The target was an ABM domain-containing protein from Flavobacteriales.

Target sequence: MNRLYIVALFHFKENYLDEALQLLEKLVAGTRKEEGCLQYDLVEDVDNKGIFFLMELWETAELHRQHSASEHLSEFRKNAAPLFESSTEVYRGSKVF

Starting antibody Fv (VH and VL, each numbered sequentially): VH: QVQLVQSGAEVKKPGASVKVSCKASGYTSSISEMNWMRQAPGQGLEWMGWIDALIDEITYADKFQGRVTFTLDTSISTAYMELSRLRSDDTAVYYCARIDQRLGALAYWGQGTLVTVSS VL: DVVMTQSPLSLPVTLGQPASISCRSSQSLLDSYFRILLHWYLQKPGQSPQLLIYLASNRASGVPDRFSGSGSGTDFTLKISRVEAEDVGVYYCMQSVEFPHTFGQGTKLEIK

Predicted starting complex, target first:
Amino acid sequence: MNRLYIVALFHFKENYLDEALQLLEKLVAGTRKEEGCLQYDLVEDVDNKGIFFLMELWETAELHRQHSASEHLSEFRKNAAPLFESSTEVYRGSKVF
Amino acid sequence: QVQLVQSGAEVKKPGASVKVSCKASGYTSSISEMNWMRQAPGQGLEWMGWIDALIDEITYADKFQGRVTFTLDTSISTAYMELSRLRSDDTAVYYCARIDQRLGALAYWGQGTLVTVSS
Amino acid sequence: DVVMTQSPLSLPVTLGQPASISCRSSQSLLDSYFRILLHWYLQKPGQSPQLLIYLASNRASGVPDRFSGSGSGTDFTLKISRVEAEDVGVYYCMQSVEFPHTFGQGTKLEIK
């Protein structure tokens, strides 16, 4: 089973960044405790306020699917939905080097 | 320019098998996944399944489970769909298509391969 | 399986007039990354399907701005502000939130 690398680009409304970050902090904390979560880091775009990259590494795609069904993700999804400015972009990859 | 080029039309008898190829050309990177759809004459689109070499997974729609096999040869950027024990209601145009990751949608489609099953 | 229901299934439209196509899903199409995994395709006569709208509301590259998508939850709409002759064909909505991926029945748009 190959490790799963994911980068997700989130774009939040600038006026709601404090609320978005509070929700993201809870999401990150909960996710980092999950089996198979090897990396789950939120980083901010240096030039564009409100744009964040979620850097994920999962031991398997199946463990990532279990994450998708988790309670802390469900809570984040429910509360964060109105805070997005535009659609999230999601990229999957495999390690080359 | 990204293109998916499928193998040519086929005429088969009931009970036979057909293998449709889908070759990626104009790509700057190798293909890692492929979706397959079909469309019976005068009918809508039907998803048959997906092969994903990135995570070593294959999913077949239940209707085709046990009769269809997907393979992917990354060295020649070619995907294959083989459908066995053909019936007359398998007459359809078969499509391969790829997801564009940024869009999250099937953005690149082959030209289609007509498979006619008749006695 | 997620059922995708389109209406109308046949849509005759006068050239230059607006058109609207509805698509309803049997469940939410929101994924774990907050994307609405609902896409619209046009299949022109004799051609393969082509992507028009991805993620409910985003136009694919090269798609004219007279096409727009909207909706959330389970109700989605494709609108054409002024129908042109090149818009003739069958329109499909599609969900990609779970397997099997499913299409609506199709809406055949014709110039009357």

Every structure and binding effect described here was computed, not measured.

## Trial 1

With VH Q101V and VH R102E built in, the binder was predicted to be a far looser partner than its parent, the starting design. VH Q101 had hydrogen-bonded to the target's R92 backbone, and both original residues had rested against target Y91. Neither replacement held a steady contact, and the salt bridge from VH D52 to target R92 also disappeared.

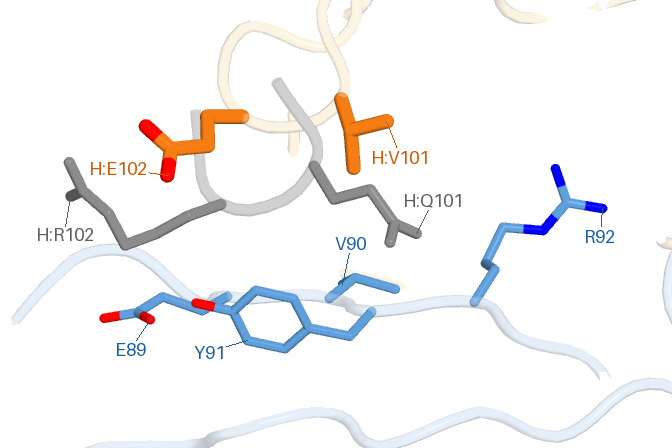
VH Q101V and R102E beside target Y91 and R92, with old side chains gray, new ones orange and target residues blue. These views use one predicted model apiece and draw its polar contacts as dashes; only those that persist from model to model count as bonds in the text.

## Trial 2

VH E57D with VL S32W was computed to bind much more loosely than the parent. The shorter acid kept the salt bridge to target R65. Tryptophan reached target H64 but gave up serine's hydrogen bond to target S68, suggesting that a small polar residue suited this spot better.

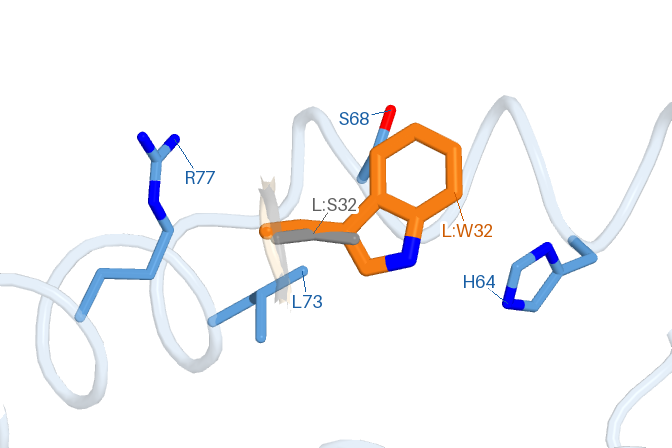
VL S32W among target H64, S68, L73 and R77.

## Trial 3

The predicted binding verdict on VH W50D with VH I55L was much worse. Leucine still met target A61. Tryptophan had only grazed target R92, yet VH Q101 now lost its packing against target Y91 and R92, so the ring may have provided indirect support.

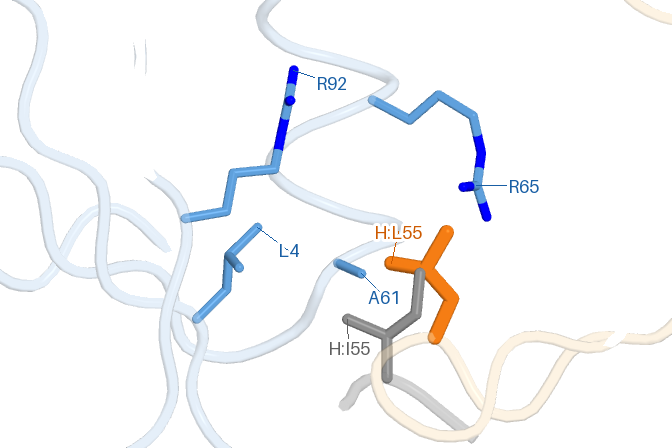
VH I55L near target L4, A61, R65 and R92.

## Trial 4

For VH Q101H with VL Y33H, modelled affinity was severely compromised. VH H101 lacked glutamine's hydrogen bond to the target's R92 backbone. VL H33 still bonded to target E56 and T88, but lost tyrosine's contacts with target F10 and H64, probably because the smaller ring could not span the pocket.

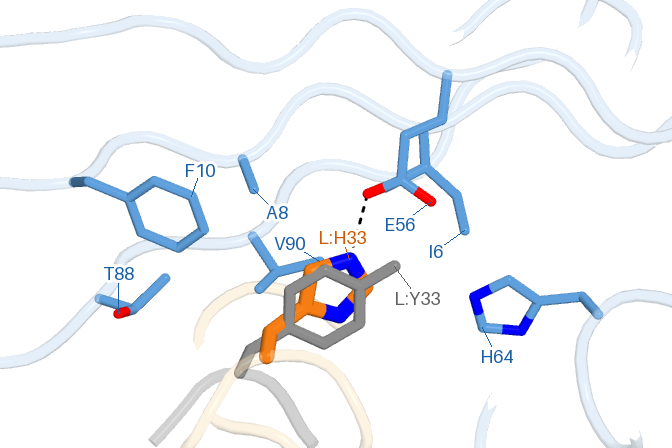
VL Y33H among target A8, F10, E56, H64 and T88.

## Trial 5

According to the prediction, VH L54V with VL F34L bound better than the parent. Valine kept target R92 but let go of target N2, G93 and S94, while leucine covered the same largely nonpolar patch as phenylalanine: target F76, R77, A80, A81 and F84. These contacts did not explain the gain. Both edits were carried forward.

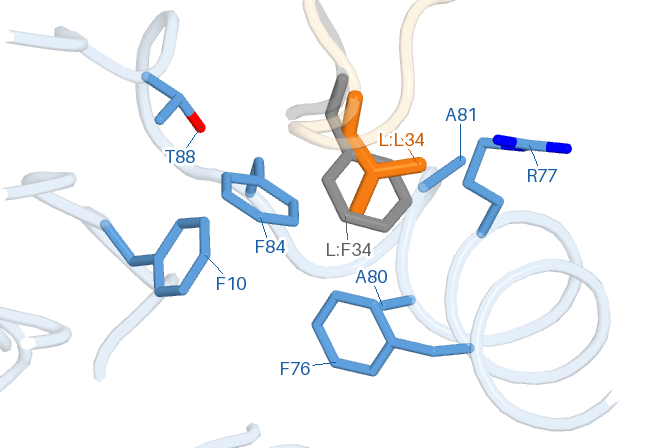
VL F34L beside target F76, R77, A80, A81 and F84.

## Trial 6

Engineering in VL Y33N and VL L55F gave the target a far looser predicted partner. Tyrosine had hydrogen-bonded to target E56 and H64, and leucine had touched target S87. The variant could not be placed reliably, though asparagine was plausibly too short to stand in for tyrosine.

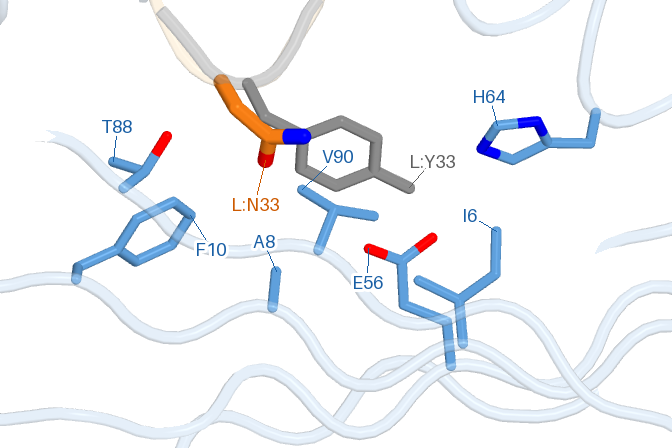
VL Y33N with target A8, F10, E56 and H64.

## Trial 7

VH W50T with VL Y33M came out far looser than the parent in the computation. Its binding geometry was uncertain, leaving no new contacts to compare. Tryptophan's contact with target R92 had been marginal, whereas tyrosine had bonded to target E56 and H64 through a hydroxyl that methionine lacked.

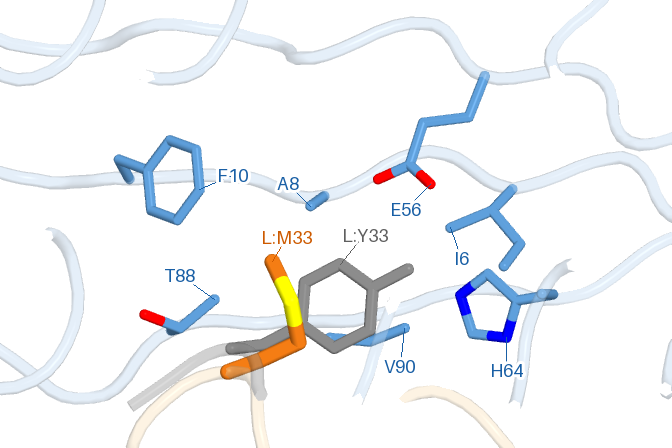
VL Y33M with target F10, E56, H64 and V90.

## Trial 8

For VH Q101N with VL L34F, the verdict was sharply worsened predicted binding. The restored phenylalanine met the same target residues as leucine. Asparagine, one carbon shorter than glutamine, only brushed target V90 and R92 and missed the backbone hydrogen bond, suggesting that reach mattered. Contacts elsewhere with target E89 and S87 also lapsed.

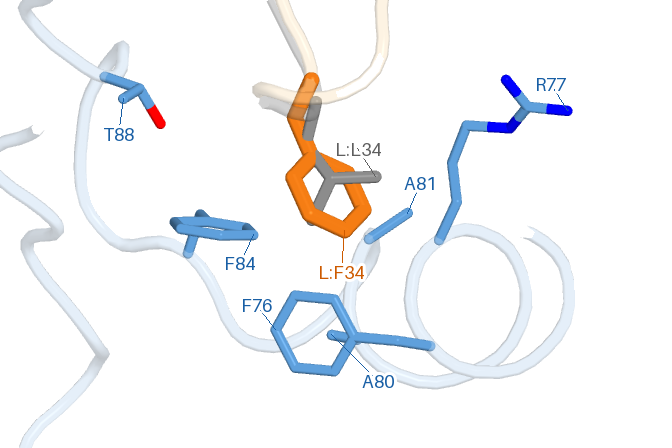
VL L34F beside target F76, R77, A80, A81 and F84.

## Trial 9

Expected affinity for VL S32G with VL Y33H was heavily compromised. No dependable model of the complex emerged. Glycine removed the side chain that had lain against target S68 and L73 and may have loosened the loop, while histidine again shrank the neighbouring ring.

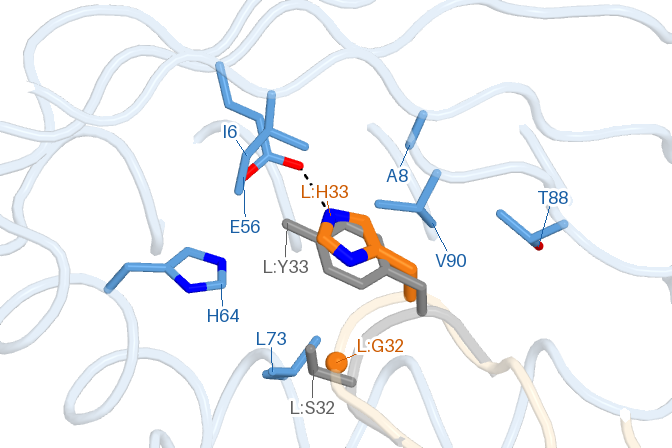
VL S32G and Y33H with target E56, H64, L73 and T88.

## Trial 10

The prediction had VH R102W with VL Y33K binding far worse than the parent. Arginine had lain along target E89 and Y91, but the variant's contacts could not be established. Although lysine might in principle pair with target E56, it was probably a poor substitute for a ring against target A8, F10 and V90.

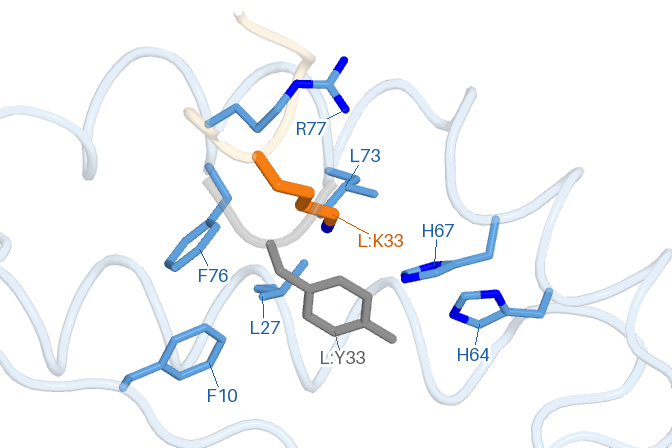
VL Y33K laid onto the parent's pose, with target F10, H64, H67, L73 and F76.

## Trial 11

With VH R102K and VL L34N built in, the target was predicted to find the binder a tighter partner. Lysine preserved the positive charge and the packing against target E89 and Y91. Asparagine gave up target F76, A80 and A81, stayed against R77 and F84, and added a hydrogen bond to the R77 backbone. That bond may have helped, but neither edit was tested alone. Both entered the parent.

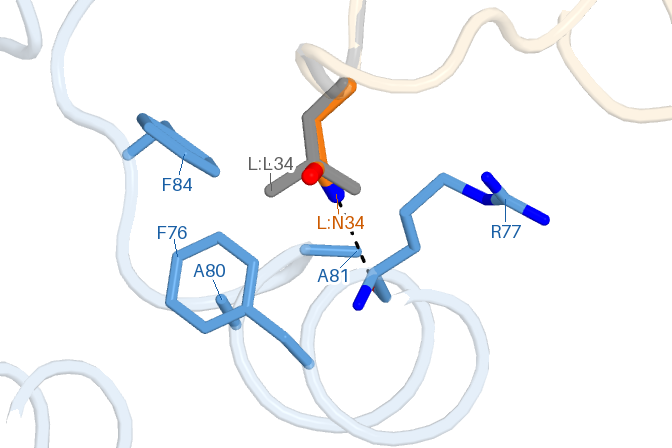
VL L34N beside target F76, R77, A80, A81 and F84.

## Trial 12

VH D52P with VL S32T was modelled as much looser than the parent. Threonine reproduced serine's contacts with target S68 and L73. Proline removed the salt bridge to target R92 and apparently rearranged its loop: VH I55 left target A61, and VH D56 replaced VH E57 opposite target R65.

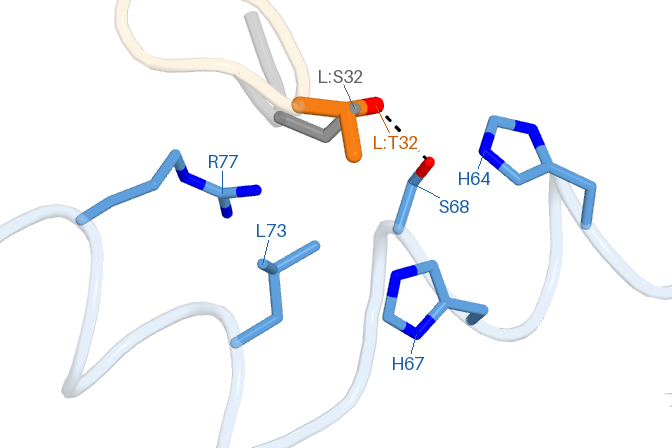
VL S32T among target H64, S68 and L73.

## Trial 13

The computed verdict on VH I55M with VH Q101D was greatly worsened binding. Methionine lay against target N2, R3 and L4 instead of A61. Aspartate merely skimmed target V90, losing glutamine's hold on target Y91 and R92, perhaps because it was shorter and could not donate a side-chain hydrogen bond.

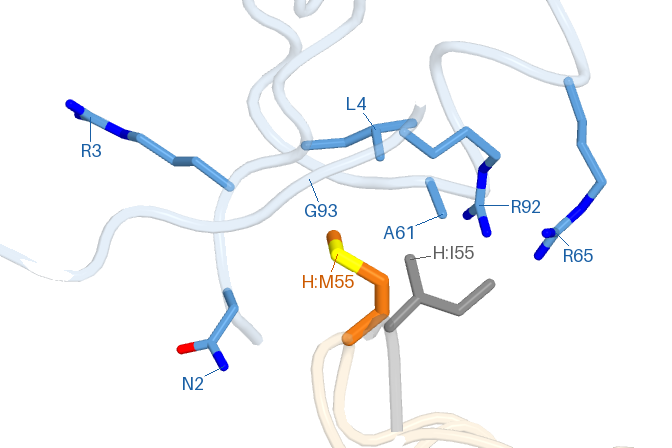
VH I55M near target N2, R3, L4 and A61.

## Trial 14

For VH I55L with VL L55I, predicted affinity fell steeply. VL position 55 was peripheral before and after, but VH position 55 shifted from target A61 to L4, and VH D52 and V54 both lost target R92. Isoleucine's branching near the backbone may have helped position this VH loop.

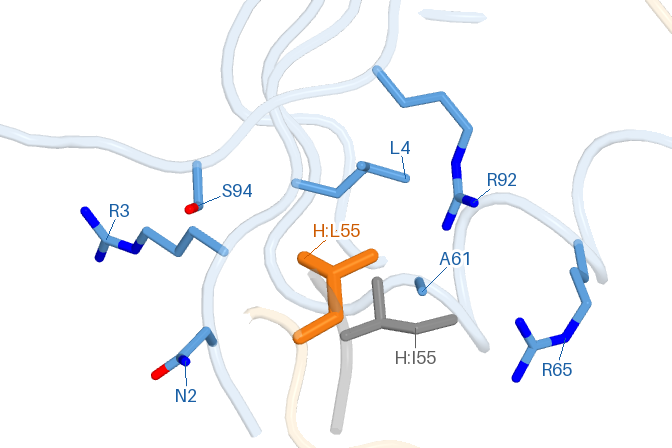
VH I55L near target L4, A61 and R92.

## Trial 15

According to the prediction, VH I55L with VH D56S bound worse than the parent. Leucine again traded target A61 for L4, and serine dropped aspartate's hydrogen bond to target N2. VH V54 lost target R92, but the VH D52 salt bridge survived, possibly making this setback smaller than the previous one.

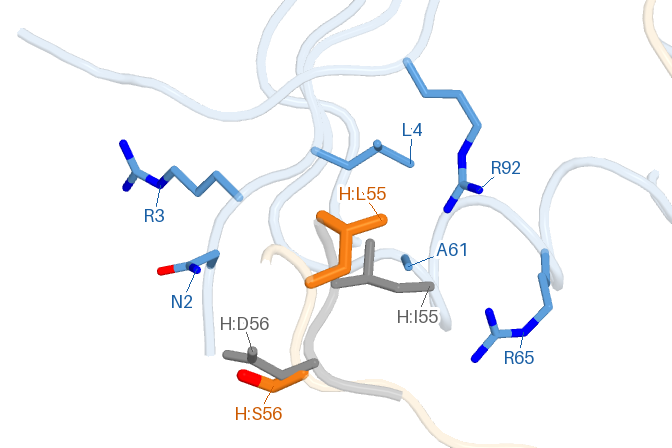
VH I55L and D56S near target N2, L4, A61 and R92.

## Trial 16

Introducing VH K102R and VL N34F made the binder a looser predicted partner than the parent. Both edits restored starting residues. Arginine matched lysine's contacts, while phenylalanine regained target F76, A80 and A81 at the cost of the hydrogen bond to the R77 backbone. Broader nonpolar contact therefore did not guarantee a better design, though the two edits' effects could not be separated.

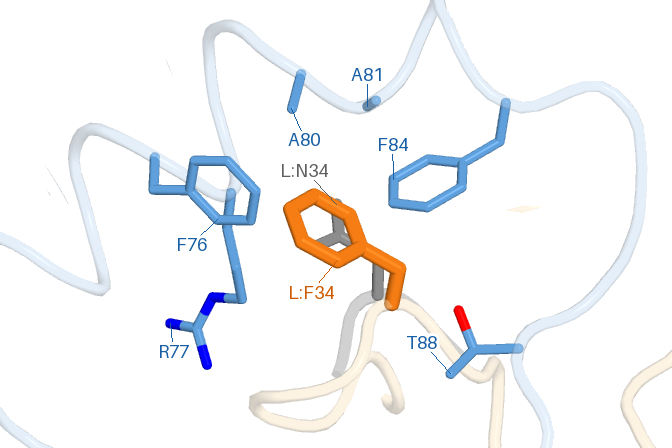
VL N34F beside target F76, R77, A80, A81 and F84.

## Final design

The best design came from trial 11: VH: QVQLVQSGAEVKKPGASVKVSCKASGYTSSISEMNWMRQAPGQGLEWMGWIDAVIDEITYADKFQGRVTFTLDTSISTAYMELSRLRSDDTAVYYCARIDQKLGALAYWGQGTLVTVSS VL: DVVMTQSPLSLPVTLGQPASISCRSSQSLLDSYNRILLHWYLQKPGQSPQLLIYLASNRASGVPDRFSGSGSGTDFTLKISRVEAEDVGVYYCMQSVEFPHTFGQGTKLEIK

It carried VH L54V, VH R102K and VL F34N, and was predicted to bind far better than the start, with a confidently modelled interface.

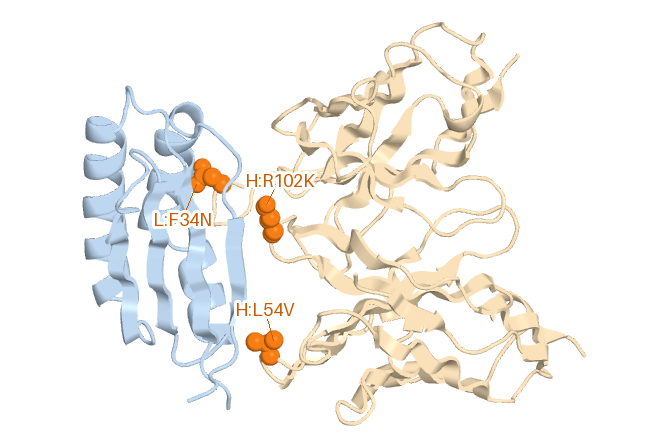
The final complex, with the target pale blue, the binder pale orange and side chains that differ from the start as orange spheres.

## What the predictions favored

The predictions favored tyrosine at VL 33, combining ring packing against target A8, F10 and V90 with hydrogen bonds to target E56 and H64. Beside it, they favored a small hydroxyl residue, VL S32, facing target S68, and an amide, VL N34, bonding to the target's R77 backbone.

In VH, the preferred design had Q101 long enough to reach the target's R92 backbone, and a positive K102 against target E89 and Y91. Acidic VH D52 and E57 paired with target R92 and R65, VH D56 bonded to target N2, and branched nonpolar VH V54 and I55 met target R92 and A61.

The edits to avoid were chiefly replacements of VL Y33, VH Q101 or VH I55, even conservative ones, followed by changes at VL S32, VH W50 or VH D52. Every variant containing one had weaker predicted binding, although edits always came in pairs, so each position's share remained an inference.